# An antibody Fv against a Patescibacteria DNA-binding protein

The target was a DNA-binding protein from the Patescibacteria group, possibly a single domain of it.

Target sequence: MSSGKKLGENLRKWRLKKNMSQGDLATALSVDRAYISNIENGRMNPTLSTLEKIAGALGISSSELLK

Starting Fv: VH: QVQLVESGGGVVQPGRSLRLSCASSGFTFSDYSMHWVRQPPGKGLEWVAFINVMGNLKYYSDSVKGRFTISRDNSKNTVYLQMNSLRAEDTALYYCARSEISESNAKYMDYWGQGTLVTVSS VL: EIVLTQSPSSLSASVQDRVTITCRASQVNNKYIAWFQQKPGKAPKLLIYAASTLQSGVPSRFRGSGSGTDFTLTISSLQPEDFATYYCQQDDDSGMTFGGGTKVDIK

The site included target residues R15 and K18, the N19 to S21 loop, the helical residues Q22 to A28 and R33, and a patch from A57 to G59. All structures and binding effects here were computed rather than measured, and may be mistaken. Numbering is sequential along each chain. Antibody residues carry VH or VL, and unprefixed residues belong to the target.

At the start, VH S33 hydrogen-bonded to N19, VH I101 lay along the loop, and VH N105 reached R15 and Q22. VH Y59 and VH K107 engaged D24, while VL Y32 and VL D93 met R33. Each round mutated the incumbent, the best design so far, and was compared with it.

## CDR-H2 beside K18

Round 1 paired VH V53Q with VH E100T and was predicted to bind worse. The glutamine kept the valine's packing on K18 and added a hydrogen bond to the L58 backbone. VH T100 hydrogen-bonded to N19, which the glutamate had only grazed, while VH S33 lost its bond to N19. The new polar contacts may not have repaid the cost of shedding water and disturbing an existing bond. The starting design remained the incumbent.

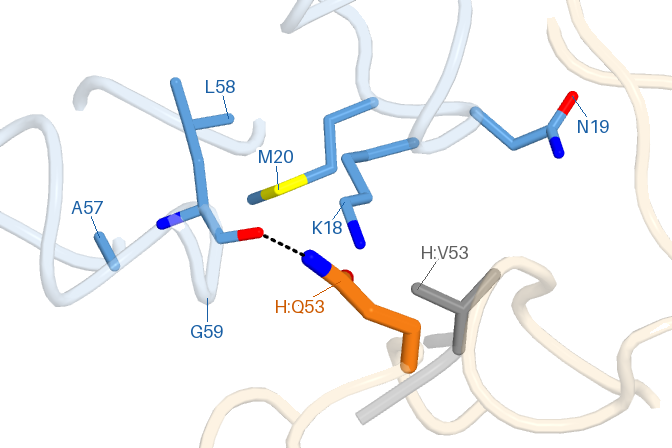
VH V53Q near K18, N19 and L58, with the old side chain in gray, the new one in orange and target residues in blue. The close-ups each come from a single predicted structure, whose polar contacts are dashed; a bond that most other predictions lack is treated as absent in the text.

With VH V53E and VL Y32H, round 2 was predicted to bind far worse, and both were dropped. The valine had rested against K18 and the tyrosine had hydrogen-bonded to R33, but the variant could not be placed reliably on the target. A glutamate beside a lysine looks attractive, yet much of a lysine side chain is hydrocarbon, which valine may suit better. The shorter histidine could also have been responsible.

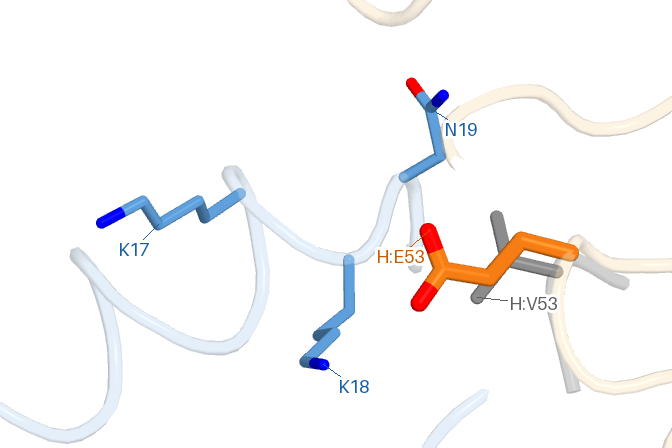
VH V53E beside K17, K18 and N19.

## CDR-H3 and the stretch from R15 to D24

Round 3 introduced VH N105D and VL I33V, and the pair was predicted to bind better. The asparagine's hydrogen bond to R15 became a salt bridge. The aspartate kept the bond to the Q22 backbone and packed on S21 in place of Q22. VL position 33 made no lasting target contact as either residue, and VL Y32 lost its bond to R33. A negative charge among the target's arginines was the likeliest source of the gain, though it was not tested alone. Both mutations entered the incumbent.

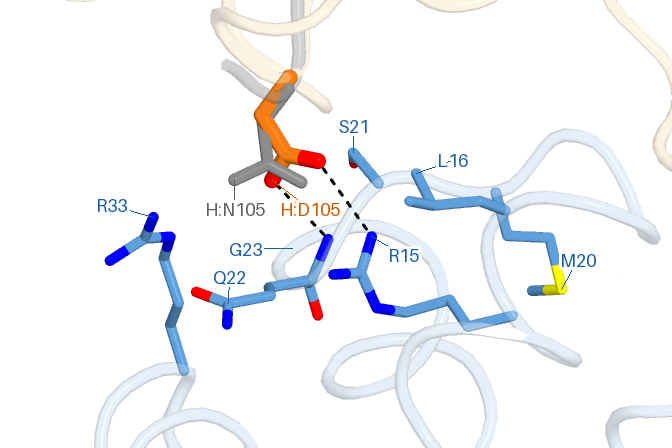
VH N105D with R15, S21, Q22 and R33.

VH S33A and VH K107R, in round 4, gave a design predicted to bind far worse. Alanine kept the backbone hydrogen bond to N19 but, lacking a hydroxyl, lost the side-chain one. Arginine preserved the lysine's salt bridge to D24 without its packing. Elsewhere, VH M54 left G59, VL D93 lost its bond to S21, and VL K31 came close to the like-charged R33. Two conservative substitutions seemed to have shifted the wider fit, and neither was kept.

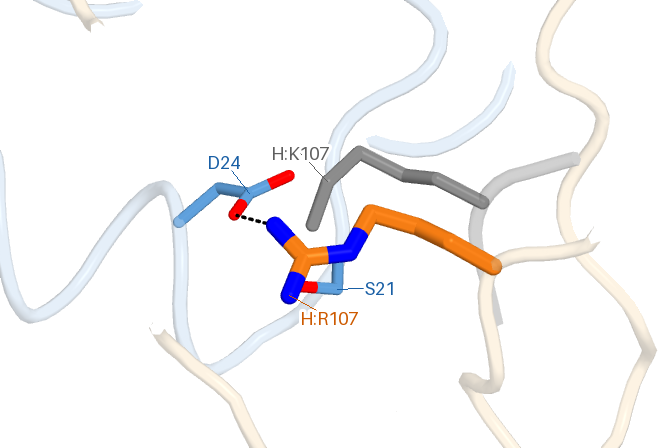
VH K107R next to S21 and D24.

Round 5 tried VH Y32S with VH D105E, and predicted binding stayed about the same. The longer glutamate formed salt bridges with both R12 and R15, added packing on L16, and held the contacts with S21 and the Q22 backbone. The serine gave up the tyrosine's faint contact with N19. VH N56 gained a bond to the A57 backbone, while VH S33 lost one to N19. Either acid appeared workable at VH 105, but the extra reach brought no net gain in this pairing, so the incumbent stood.

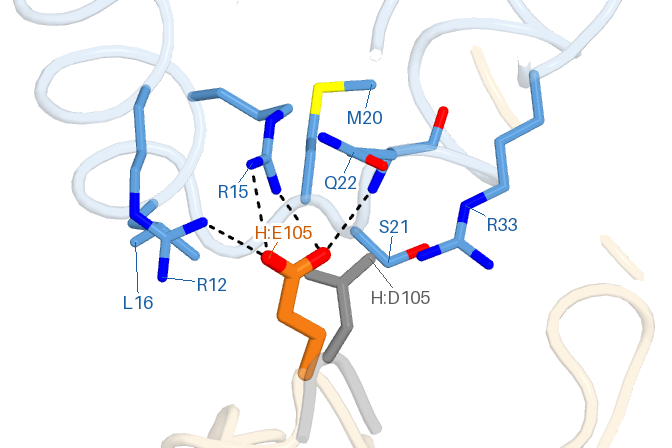
VH D105E among R12, R15, L16, S21 and Q22.

In round 6, VH N52L and VH I101N were predicted to bind far worse and were discarded. No dependable bound structure emerged. The isoleucine had packed across L16, N19, M20 and S21, whereas VH N52 had only brushed M20. Putting a polar amide in place of that central hydrophobic side chain was a plausible cause, though the leucine might also have disturbed CDR-H2.

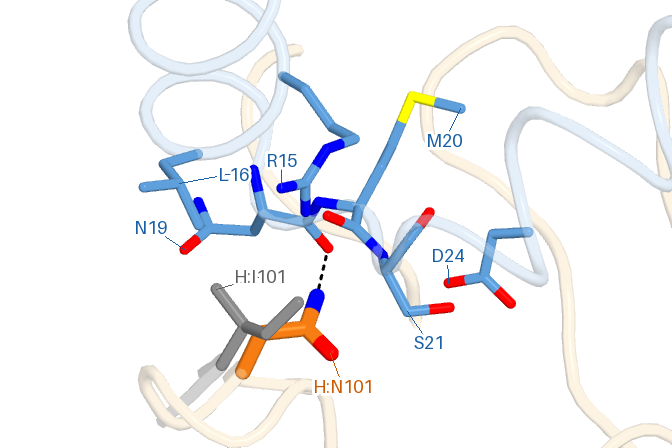
VH I101N against L16, N19, M20 and S21.

## CDR-H2 at the A57 patch, and CDR-H3 at R15

Round 7 combined VH M54L and VH N56Y and was predicted to bind far better. The asparagine had scarcely reached A57, but the tyrosine packed on both A28 and A57 and hydrogen-bonded to the A57 backbone. Small alanine side chains leave room for an aromatic ring to lie close, with the neighboring backbone accessible. The leucine only skimmed A57, L58 and G59, where methionine had packed on the latter two, and VL D93 lost its bond to S21. The contacts pointed to the tyrosine, although the two mutations were not separated. Both were carried forward.

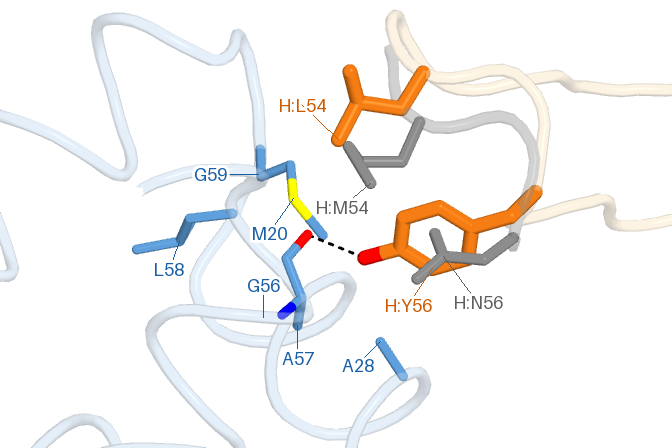
VH M54L and VH N56Y near A28, A57, L58 and G59.

The round 8 mutations, VH L54I and VH D105N, were predicted to bind far worse. In the new incumbent, VH D105 formed salt bridges with R15 and R33, packed on S21 and Q22, and hydrogen-bonded to the Q22 and G23 backbone. Asparagine retained only a hydrogen bond to R15 and packing on Q22. Isoleucine lost even the leucine's light contacts. Together with round 3, this supported a preference for negative charge at VH 105, though the isoleucine may have shared the blame. The incumbent was unchanged.

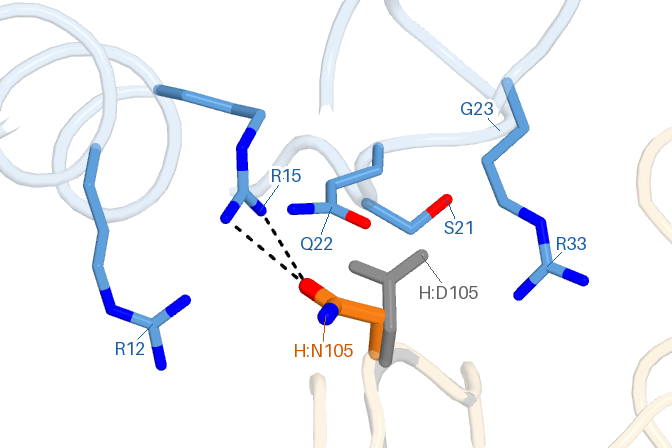
VH D105N with R15, Q22, G23 and R33.

For round 9, VH Y32S and VH L54N, the prediction was far worse binding, and neither was retained. The serine grazed N19 much as the tyrosine had. The asparagine made no stable target contact, VH V53 came off K18, and VH Y56 lost its A28 packing and its bond to the A57 backbone. Since VH Y32S had been part of a neutral pair in round 5, suspicion fell on VH L54N. Leucine may have helped seat CDR-H2 despite touching little itself.

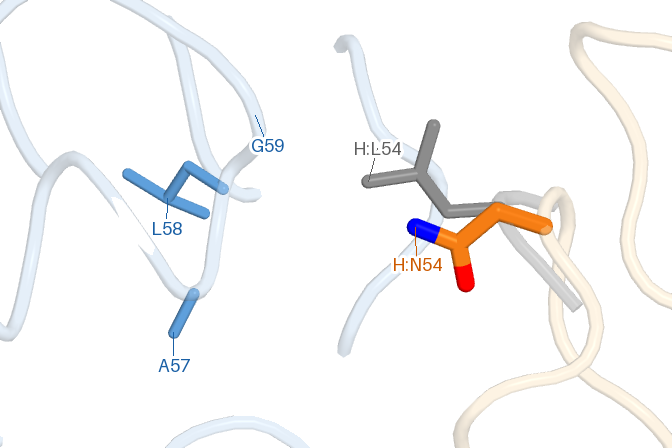
VH L54N facing A57, L58 and G59.

## Around D24 and N19

Round 10 brought in VH Y59K and VH S104D, with essentially no change in predicted binding. Lysine replaced the tyrosine's hydrogen bond and packing at D24 with a salt bridge, and still packed on T27. The aspartate came just within reach of R33, where the serine had made no regular contact, and VH F50 gained packing on D24. Exposed salt bridges compete with water, which may explain why the trade came out even. The incumbent stayed.

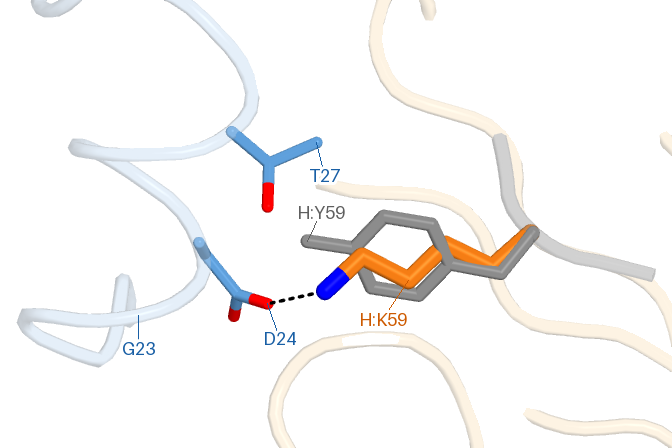
VH Y59K beside G23, D24 and T27.

VH D31N with VH S33D was predicted to bind far worse in round 11, and the pair was set aside. Its placement on the target was too uncertain to read contacts from. VH D31 had been marginal at N19, but VH S33 had hydrogen-bonded to both the side chain and the backbone of that residue. Aspartate is larger and cannot donate a hydrogen bond as a hydroxyl does, so it probably fitted this close polar contact poorly.

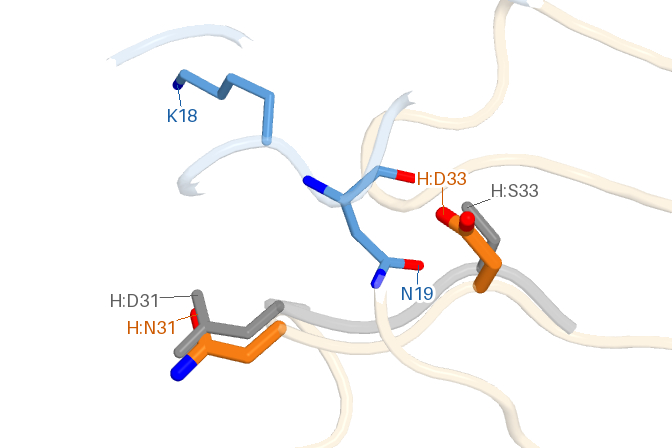
VH S33D and VH D31N near K18 and N19, with the variant laid onto the incumbent's pose.

Round 12, VH L57Y plus VH Y59N, was predicted to bind far worse and was not adopted. The leucine had packed on D24, and the original tyrosine had hydrogen-bonded to D24 and packed on D24 and T27. No reliable pose showed what replaced them. A ring at VH 57 may have crowded the helix, or asparagine may have been too short to reach it as tyrosine and lysine had.

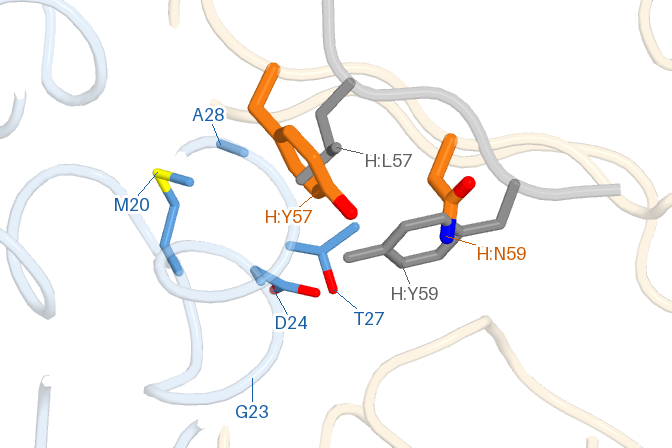
VH L57Y and VH Y59N alongside D24, T27 and A28.

Round 13 made VH S99F and VH D105T, for which binding was predicted to be far worse. The variant had no trustworthy bound arrangement. Threonine removed the charge that had paired with R15 and R33, and phenylalanine put a large ring where a serine had only skirted N19. Either could have sufficed, and both were dropped.

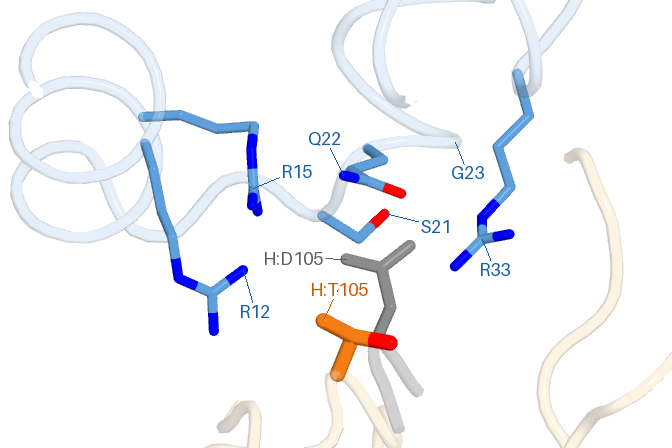
VH D105T near R15, Q22 and R33, with the variant superimposed on the incumbent's pose.

Carrying VH Y56I and VH S99H, the round 14 design was predicted to bind far worse. Isoleucine kept none of the tyrosine's contacts with A28 and A57, suggesting that hydrophobicity alone was not enough there. Histidine packed on N19 and bonded to its backbone, but VH S33 lost hydrogen bonds to N19 and VH K107 lost its packing on D24. As in round 1, a new partner for N19 seemed to displace the existing one. The incumbent held.

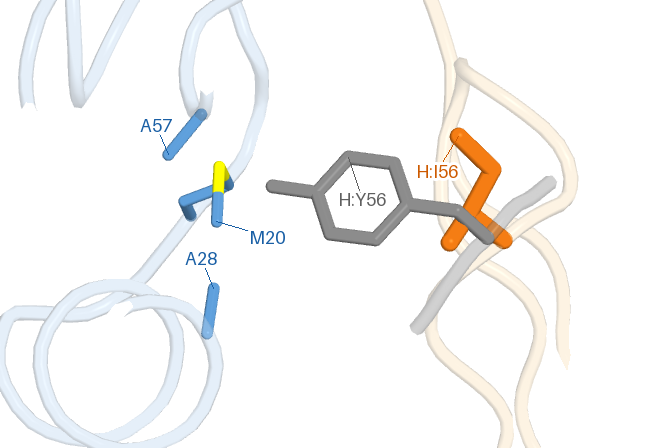
VH Y56I near M20, A28 and A57.

In round 15, VH F50N and VH L57Q were predicted to bind worse. Glutamine kept the packing on D24 and added a bond to its backbone, while asparagine lost the phenylalanine's slight contact there. VH I101 gained packing on L16, VH E103 a bond to R12, and VL D93 a bond to S21. Against that, VH S33 lost its backbone-mediated bonds with N19 and VH Y59 stopped packing on D24. The scattered gains apparently did not offset a loosened center, and neither mutation was kept.

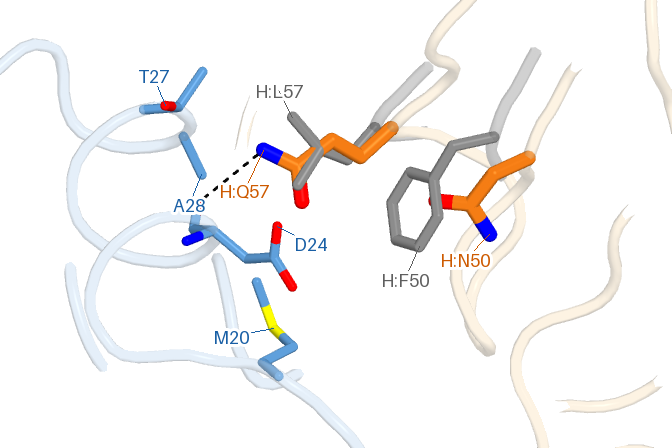
VH L57Q and VH F50N near M20, D24, T27 and A28.

## What the target wanted

The best design came from round 7. It carried VH M54L, VH N56Y, VH N105D and VL I33V, had a confidently modelled interface, and was predicted to bind far better than the start.

Final sequence: VH: QVQLVESGGGVVQPGRSLRLSCASSGFTFSDYSMHWVRQPPGKGLEWVAFINVLGYLKYYSDSVKGRFTISRDNSKNTVYLQMNSLRAEDTALYYCARSEISESDAKYMDYWGQGTLVTVSS VL: EIVLTQSPSSLSASVQDRVTITCRASQVNNKYVAWFQQKPGKAPKLLIYAASTLQSGVPSRFRGSGSGTDFTLTISSLQPEDFATYYCQQDDDSGMTFGGGTKVDIK

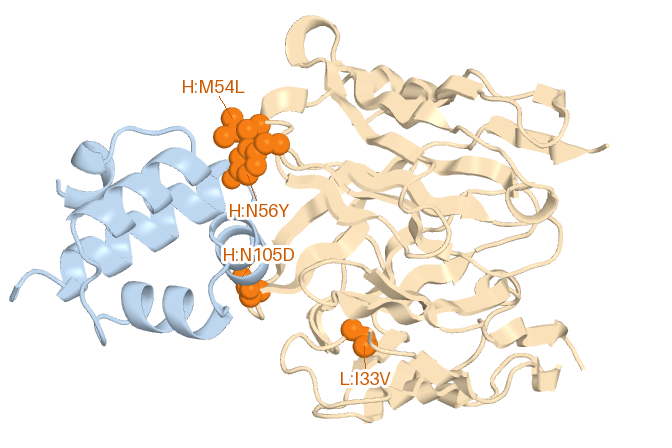
The whole final complex, with the target in pale blue, the binder in pale orange and the side chains that differ from the start as orange spheres.

The predictions favored an interface carried mainly by VH, though the paired mutations left each position's share an inference. VH 105 wanted an acid facing R15, with aspartate also reaching R33 and the Q22 and G23 backbone. VH 56 suited a tyrosine over A28 and A57, with leucine nearby at VH 54. The target's loop favored a small hydroxyl at VH 33 for N19 and a hydrophobic isoleucine at VH 101. VH V53 packed on K18, and D24 was served by VH L57, VH K107, and a long hydrogen-bond donor at VH 59, either tyrosine or lysine.

The predictions disfavored designs that neutralized VH 105, put polar side chains at VH 53, 54 or 101, replaced VH S33, or added bulk at VH 99. VL K31 remained close to the like-charged R33, a possible liability that was never tested. Extra hydrogen bonds and salt bridges were not enough to improve predicted binding when they came at the expense of the existing fit at N19.